# Shaping an antibody Fv against a bacterial OB domain

The target is a transport-associated OB type 2 domain-containing protein from a Chloroflexia bacterium, and the sequence used here may be just one domain of it.

Target: MTVDGRLEGVQRYTIHGGSYARLFFSHADDPETIIQAQLPEESWDGNLEVGDRIVITYLLKTVMEIRRASADSTNT

The site spans several β-strands and nearby loops, mixing exposed hydrophobic side chains with charged and polar ones. The binder is an antibody Fv.

Starting design: VH: QVQLVQSGAEVKKPGASVKVSCKASGYTFTDYYHHWVRQAPGQGLEWMGYIYPKKGIIKYNEKFKGKATMTSDTSASTAYMELSSLRSDDTAVYYCARLDDSTYTFDYWGQGTTVTVSS VL: DIVMTQSPSTLSASVGDRVTITCKASQSIFDLVAWYQQKPGKAPKLLISDASSLESGVPSRFSGSGSGTEFTLTISSLQPDDFATYFCQQTLRGKATFGQGTKLEIK

This is the structural model for those sequences.
Amino acid sequence: MTVDGRLEGVQRYTIHGGSYARLFFSHADDPETIIQAQLPEESWDGNLEVGDRIVITYLLKTVMEIRRASADSTNT
Amino acid sequence: QVQLVQSGAEVKKPGASVKVSCKASGYTFTDYYHHWVRQAPGQGLEWMGYIYPKKGIIKYNEKFKGKATMTSDTSASTAYMELSSLRSDDTAVYYCARLDDSTYTFDYWGQGTTVTVSS
Amino acid sequence: DIVMTQSPSTLSASVGDRVTITCKASQSIFDLVAWYQQKPGKAPKLLISDASSLESGVPSRFSGSGSGTEFTLTISSLQPDDFATYFCQQTLRGKATFGQGTKLEIK
């Protein structure tokens, strides 16, 4: 299942040489609720900037990946 | 050691422009976001925007779109901010600061550049 | 936008006192708060990140705590060098949002 959203914050960190991030984002239909997920570097687009439109992939209630929304970028 | 050195104080008349420089040393300039923050006399800190030289990304606080222009010269490890059509309420100290993207905090700041706009 | 509200605006204290400065966020920002010290005529200096992580070289008398919407900066035994203005900052969103500042003065 995929959900459209917006990236609200990123913190990068390392554990035992692996690269990870805490990602803070909102769903497009609920922009005032901020959600946190932690992902390894391969599961999200590392070139995202805060404010970018994103697509969040869920398996059940778990965030599996976060990617840049398709090339149809809006003014933000 | 990490250091940001800004250009000197400026006194300008209304309608003029000013370009503030921020020279980085002690780190790889292009690996970091550089933000601009202003502080009007007796006031708090106000975020203006940032530049990320590695990817050529620039973002402005909407309040300063059309007022501020941020650029960089990667060969000189220097960020610039130009303020146009100066007014008396542009009088402030303008800081550049480096972003630590692990905590999203400003770990190093320039000394500040005072811009005074008076007739 | 997230609003950061500091209290008090001005605090008078003596050397050796324990002081506490509070910062409130208009919505939950988890632990994403930084604290800065600014002396007259100087740039701000980062003291604390992630609500409680002390920056390298900052004296251990400084500490931070809090999560969600309420955060505190504490100086356990005030020194002459600590009289300054203190700012909190939310670090959740890409645009920096600062509290209005707390001026710590000599009593």

Numbering runs sequentially along each chain rather than by an antibody scheme. Binder residues are labelled VH or VL.

At the outset, VL F30, L32 and L92 cover a patch around target F24. VL D31, VL R93 and VH D101 form salt bridges with target R22, E8 and R12, respectively. VL D50 hydrogen-bonds to target Q11, while VH Y33 and I57 meet target E49.

Each mutant is made from, and compared with, the baseline, meaning the best design so far. Nothing is measured in a lab: both the structures and the effects of the edits are computed predictions.

## CDR-L1 and the heavy-chain loops

The first edit, VL D31Y, replaces the aspartate that pairs with target R22. Predicted affinity decreases relative to the baseline, and the mutant has no dependable placement on the target. Tyrosine is bulky and uncharged, so loss of the salt bridge is the likely cause.

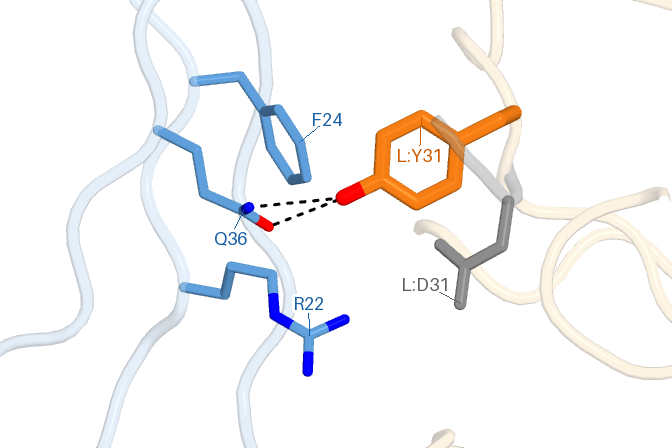
VL D31Y, with the old side chain in gray, the new one in orange and target R22, F24 and Q36 in blue. These views use one predicted model apiece and draw its polar contacts as dashes; some don't hold up in repeat predictions, and the text doesn't count them.

Next door, VL F30R replaces a ring that lies against target F24, I34 and Q36. The modelled complex is likely looser than with the baseline, and its geometry is uncertain. A flexible cation probably suits this largely hydrophobic patch poorly, especially with target R22 nearby.

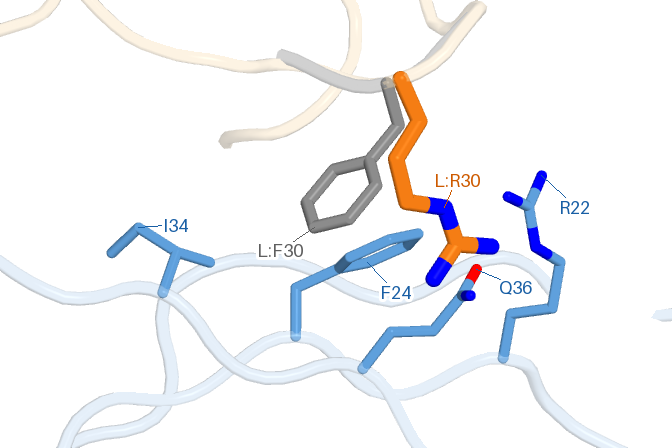
VL F30R laid onto the baseline pose, with target R22, F24, I34 and Q36.

VH D101L/VL F30N changes both that ring and the CDR-H3 aspartate paired with target R12. Together, these edits give a predicted affinity that is compromised. No reliable pose emerges. Losing either the charge pair or the hydrophobic cover could be responsible.

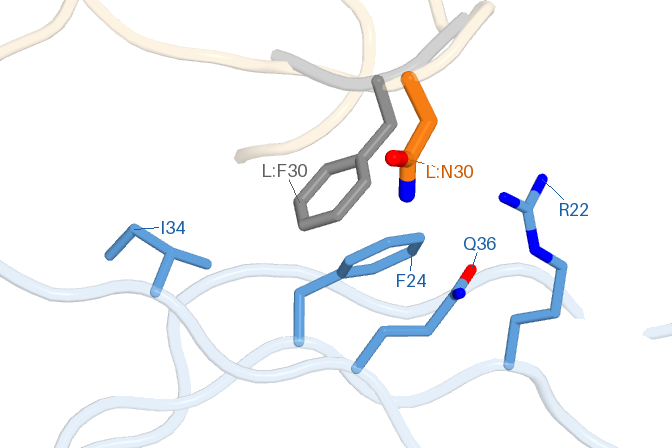
VL F30N laid onto the baseline pose, with target R22, F24, I34 and Q36.

VH K59Y alters a CDR-H2 lysine that has no lasting contact with the target. Its computed effect on binding is neutral, and it is not kept. The tyrosine also stays out of contact. Elsewhere, VH Y104 gains contact with target G9 and a hydrogen bond to the backbone of target V10, while VH K55 approaches the like-charged target R68. These shifts may offset each other.

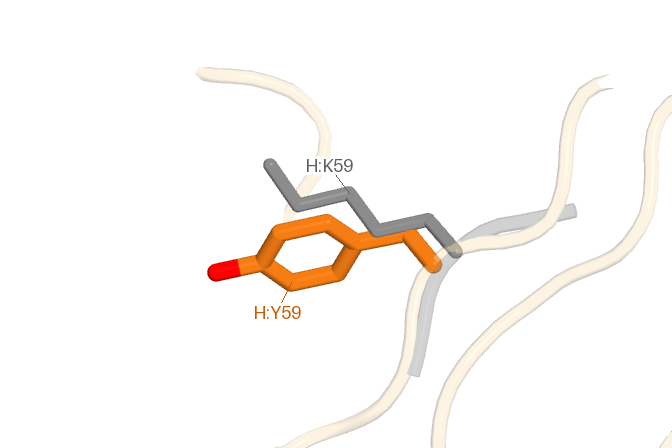
VH K59Y, with the old binder laid onto the new pose and no target residue close enough to draw.

VL F30W puts a larger aromatic where phenylalanine meets target F24, I34 and Q36. This binder is predicted to underperform the baseline and cannot be placed with confidence. Aromatic character alone seems insufficient, perhaps because the indole is too large for the space.

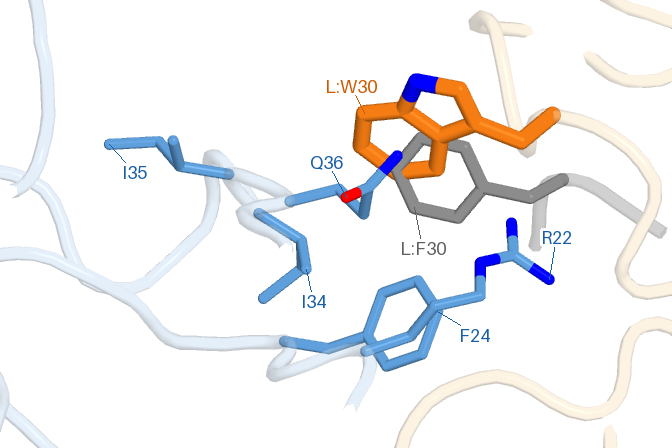
VL F30W with target R22, F24, I34, I35 and Q36.

VH S102T/VL D31I changes a serine that only grazes target Q11 and R12, along with the aspartate paired with target R22. The prediction is a setback, with no well-defined complex. Removal of the acid is a plausible cause, as with VL D31Y, but the threonine may contribute. The starting design remains the baseline.

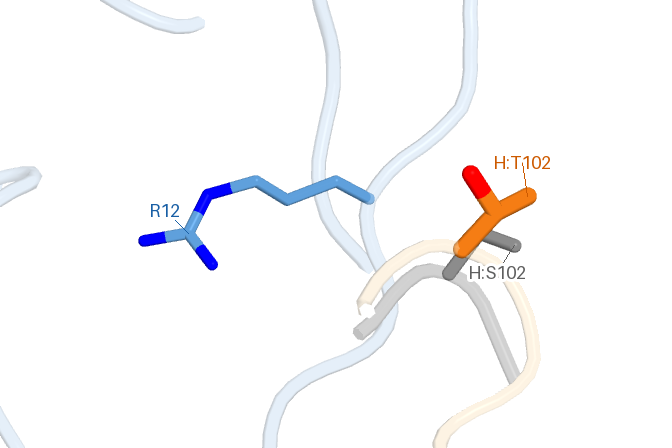
VH S102T laid onto the baseline pose, with target R12.

## Around the contact loops

VL V33L lengthens a CDR-L1 side chain that makes no consistent target contact. Predicted affinity increases greatly, and this mutant becomes the baseline. The leucine does not engage the target either. However, VH S102 gains a backbone hydrogen bond to target Q11, and VL R93 now hydrogen-bonds to the backbone of target P31 and E32. The larger side chain may adjust packing within the Fv so that the loops sit better.

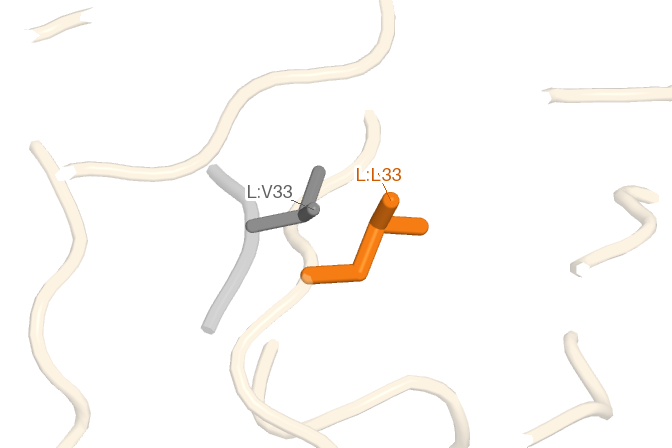
VL V33L, with no target residue close enough to draw.

VL K95L replaces a CDR-L3 lysine that is also out of regular contact. The modelled complex is likely looser than with the baseline. The leucine gains no contact, and the main-chain hydrogen bond between VH D101 and target R12 disappears. This suggests an indirect effect on how CDR-H3 sits.

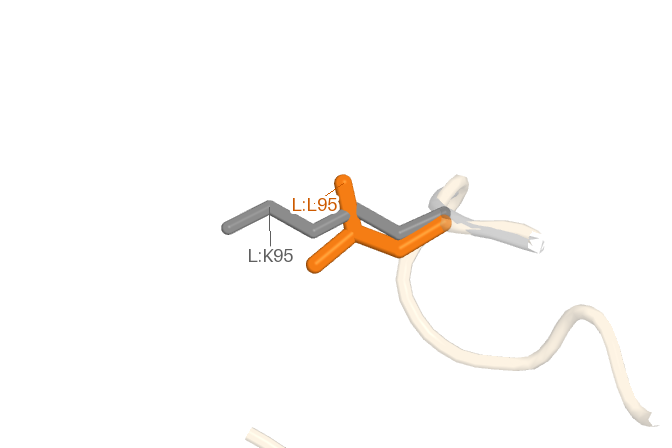
VL K95L, with no target residue close enough to draw.

VH K54G/L99F changes residues in CDR-H2 and CDR-H3, neither of which holds a target contact. The pair gives a computed affinity that is improved, and both edits join VL V33L in the baseline. Neither new residue engages the target, but VH Y104 now rests against target Q11. A subtle repositioning of CDR-H3 could explain this, though the two edits cannot be told apart.

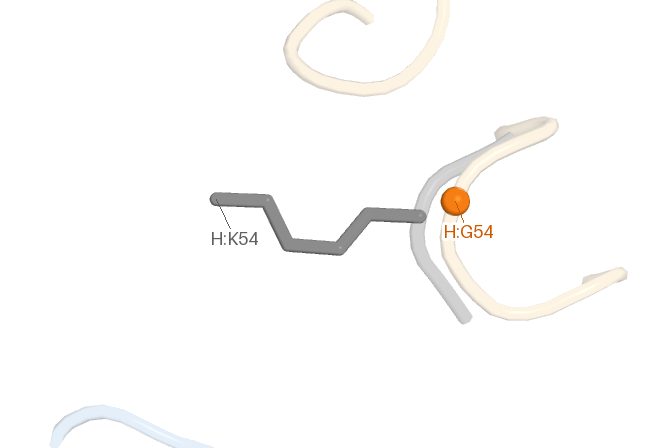
VH K54G, with no target residue close enough to draw.

## The target's strands, facing CDR-L1 and CDR-H3

VL F30T shrinks the side chain that now covers target F24, I34, I35 and Q36. The predicted effect on binding is strongly negative, and no trustworthy pose remains. A short, partly polar threonine presumably cannot span the surface that the ring covers.

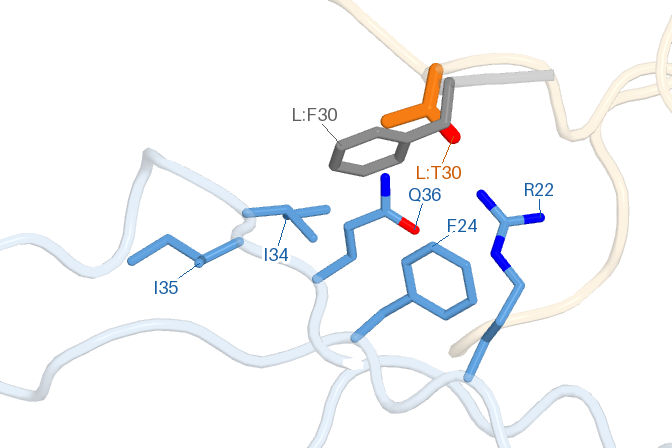
VL F30T laid onto the baseline pose, with target R22, F24, I34, I35 and Q36.

VH S102T/VL T91A alters the serine with a backbone hydrogen bond to target Q11, plus a CDR-L3 threonine with no stable contact. This binder is expected to underperform the baseline. The bond to target Q11 survives and VH Y104 picks up target G9, but VH D101 loses its main-chain hydrogen bond and packing with target R12. Branching at VH 102 might disturb its neighbour, although the VL edit could equally be involved.

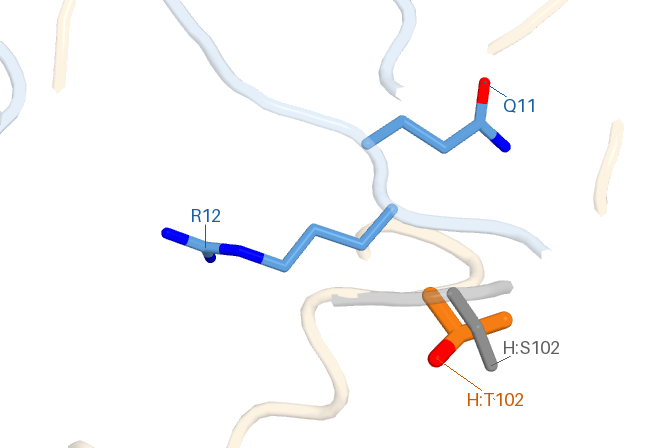
VH S102T with target Q11 and R12.

VH D100N/VL T91Q introduces amides at two positions without persistent target contacts. The prediction is an improvement, and both edits enter the baseline. Neither amide takes up a contact, but VH S102 gains a hydrogen bond to the backbone of target R12. CDR-H3 may fit the strand more closely, through either edit or both.

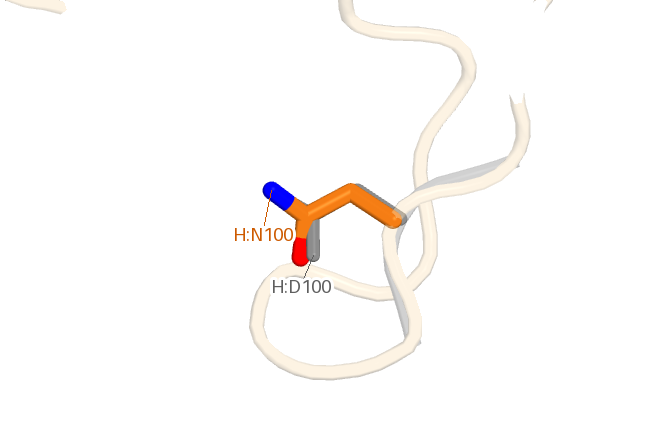
VH D100N, with no target residue close enough to draw.

VH D101H/VL D31E changes the aspartates paired with target R12 and R22; the VH residue also lies along its arginine and bonds to it backbone to backbone. Predicted affinity decreases relative to the baseline. The glutamate preserves the bridge to target R22, and VL R93 gains contact with target E32. The histidine keeps the packing and backbone bond but loses the salt bridge. That loss is the likeliest cause, though the edit is not tested alone.

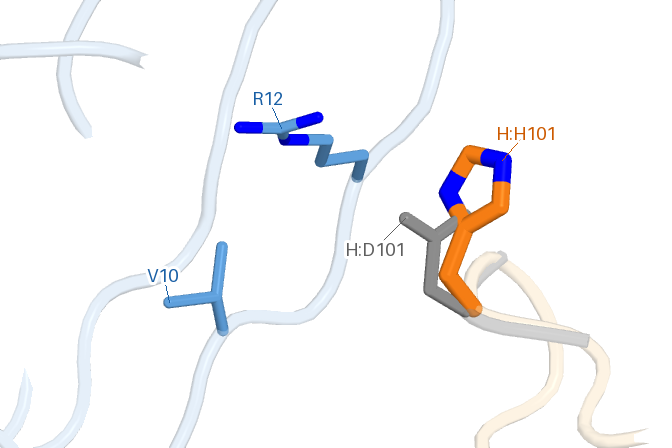
VH D101H with target V10 and R12.

## The target's E49 loop and F24 patch

VH Y33R/T105S replaces the CDR-H1 tyrosine that hydrogen-bonds to target E49, and a CDR-H3 threonine with no sustained contact. The modelled complex is likely no tighter or looser, so the baseline stays. The arginine forms a salt bridge with target E49 and VH Y50 adds a hydrogen bond to it, while the serine remains out of contact.

Against this, VH K55 loses its own bridge to target E49 and sits near the like-charged target R12. VH Y104 also loses its bond to the backbone of target V10, and VL F30 its contact with target I35. The gains and losses appear to cancel.

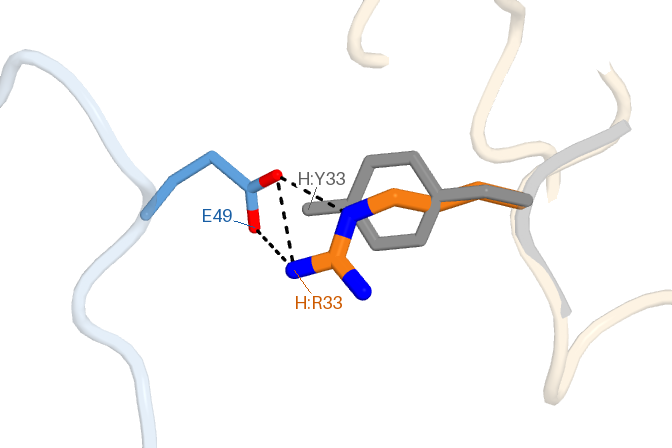
VH Y33R with target E49.

VL F30H/D50R changes the ring on the target's F24 patch and the CDR-L2 aspartate that hydrogen-bonds to target Q11. These edits give a predicted affinity that is severely compromised, and the binder's position becomes uncertain. Histidine is smaller and more polar than phenylalanine, while arginine adds bulk and reverses a charge. Either could do the damage.

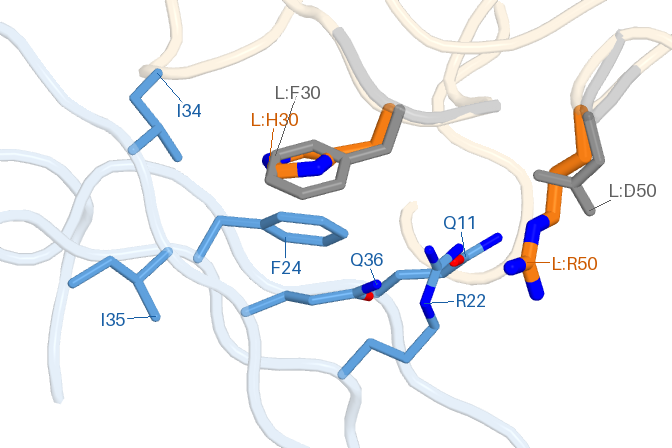
VL F30H/D50R laid onto the baseline pose, with target Q11, R22, F24, I34, I35 and Q36.

VL F30L puts an aliphatic side chain in place of the ring over target F24, I34, I35 and Q36. The computed effect on binding is negative. Leucine still reaches target F24 and Q36, but not I34 or I35. It seems hydrophobic enough to preserve a pose, yet too small to cover the whole patch.

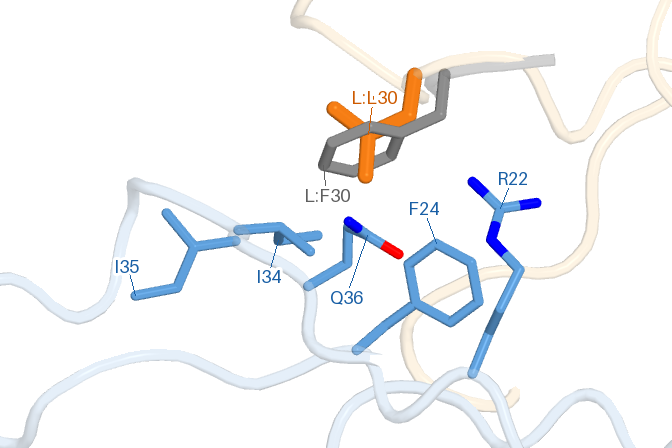
VL F30L with target R22, F24, I34, I35 and Q36.

## The whole interface

The best design carries VH K54G/L99F/D100N and VL V33L/T91Q, and is predicted to bind far better than the start.

Final design: VH: QVQLVQSGAEVKKPGASVKVSCKASGYTFTDYYHHWVRQAPGQGLEWMGYIYPGKGIIKYNEKFKGKATMTSDTSASTAYMELSSLRSDDTAVYYCARFNDSTYTFDYWGQGTTVTVSS VL: DIVMTQSPSTLSASVGDRVTITCKASQSIFDLLAWYQQKPGKAPKLLISDASSLESGVPSRFSGSGSGTEFTLTISSLQPDDFATYFCQQQLRGKATFGQGTKLEIK

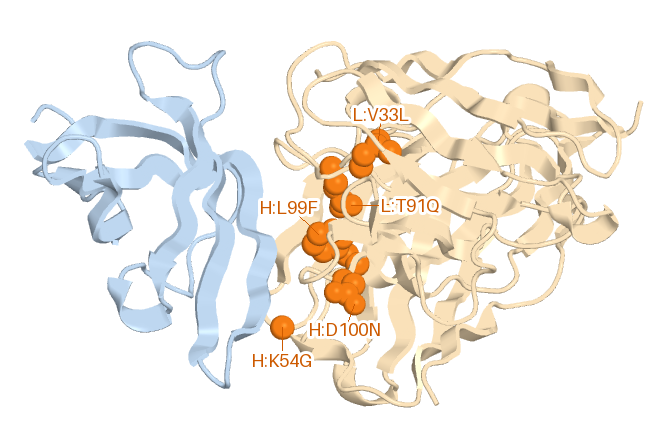
The final complex, with the target in pale blue, the binder in pale orange and the side chains that differ from the start as orange spheres.

On the light-chain side, the predictions favor phenylalanine at VL 30, apparently for its size and flat hydrophobic face, with VL L32 and L92 helping to cover target F24. They also favor an acid at VL 31, opposite target R22. The best design retains VL D50 against target Q11 and VL R93 against target E8 and the P31–E32 backbone, though neither is tested alone.

On the heavy-chain side, they favor a CDR-H3 that follows the target's V10–R12 strand: aspartate at VH 101 for the salt bridge, serine at VH 102 for hydrogen bonds, and tyrosine at VH 104 for packing and a bond to the backbone. VH Y33, K55 and I57 surround target E49, where a mutant adding another positive charge brings no net predicted gain.

The changes to avoid are larger, smaller or polar replacements for VL F30, loss of the acids facing the target's arginines, and edits that loosen VH D101 from target R12. Every retained edit lies at a position without steady target contact, although VL K95L shows that such positions can also do harm. Overall, the predictions favor preserving the contact side chains and tuning the residues beside them.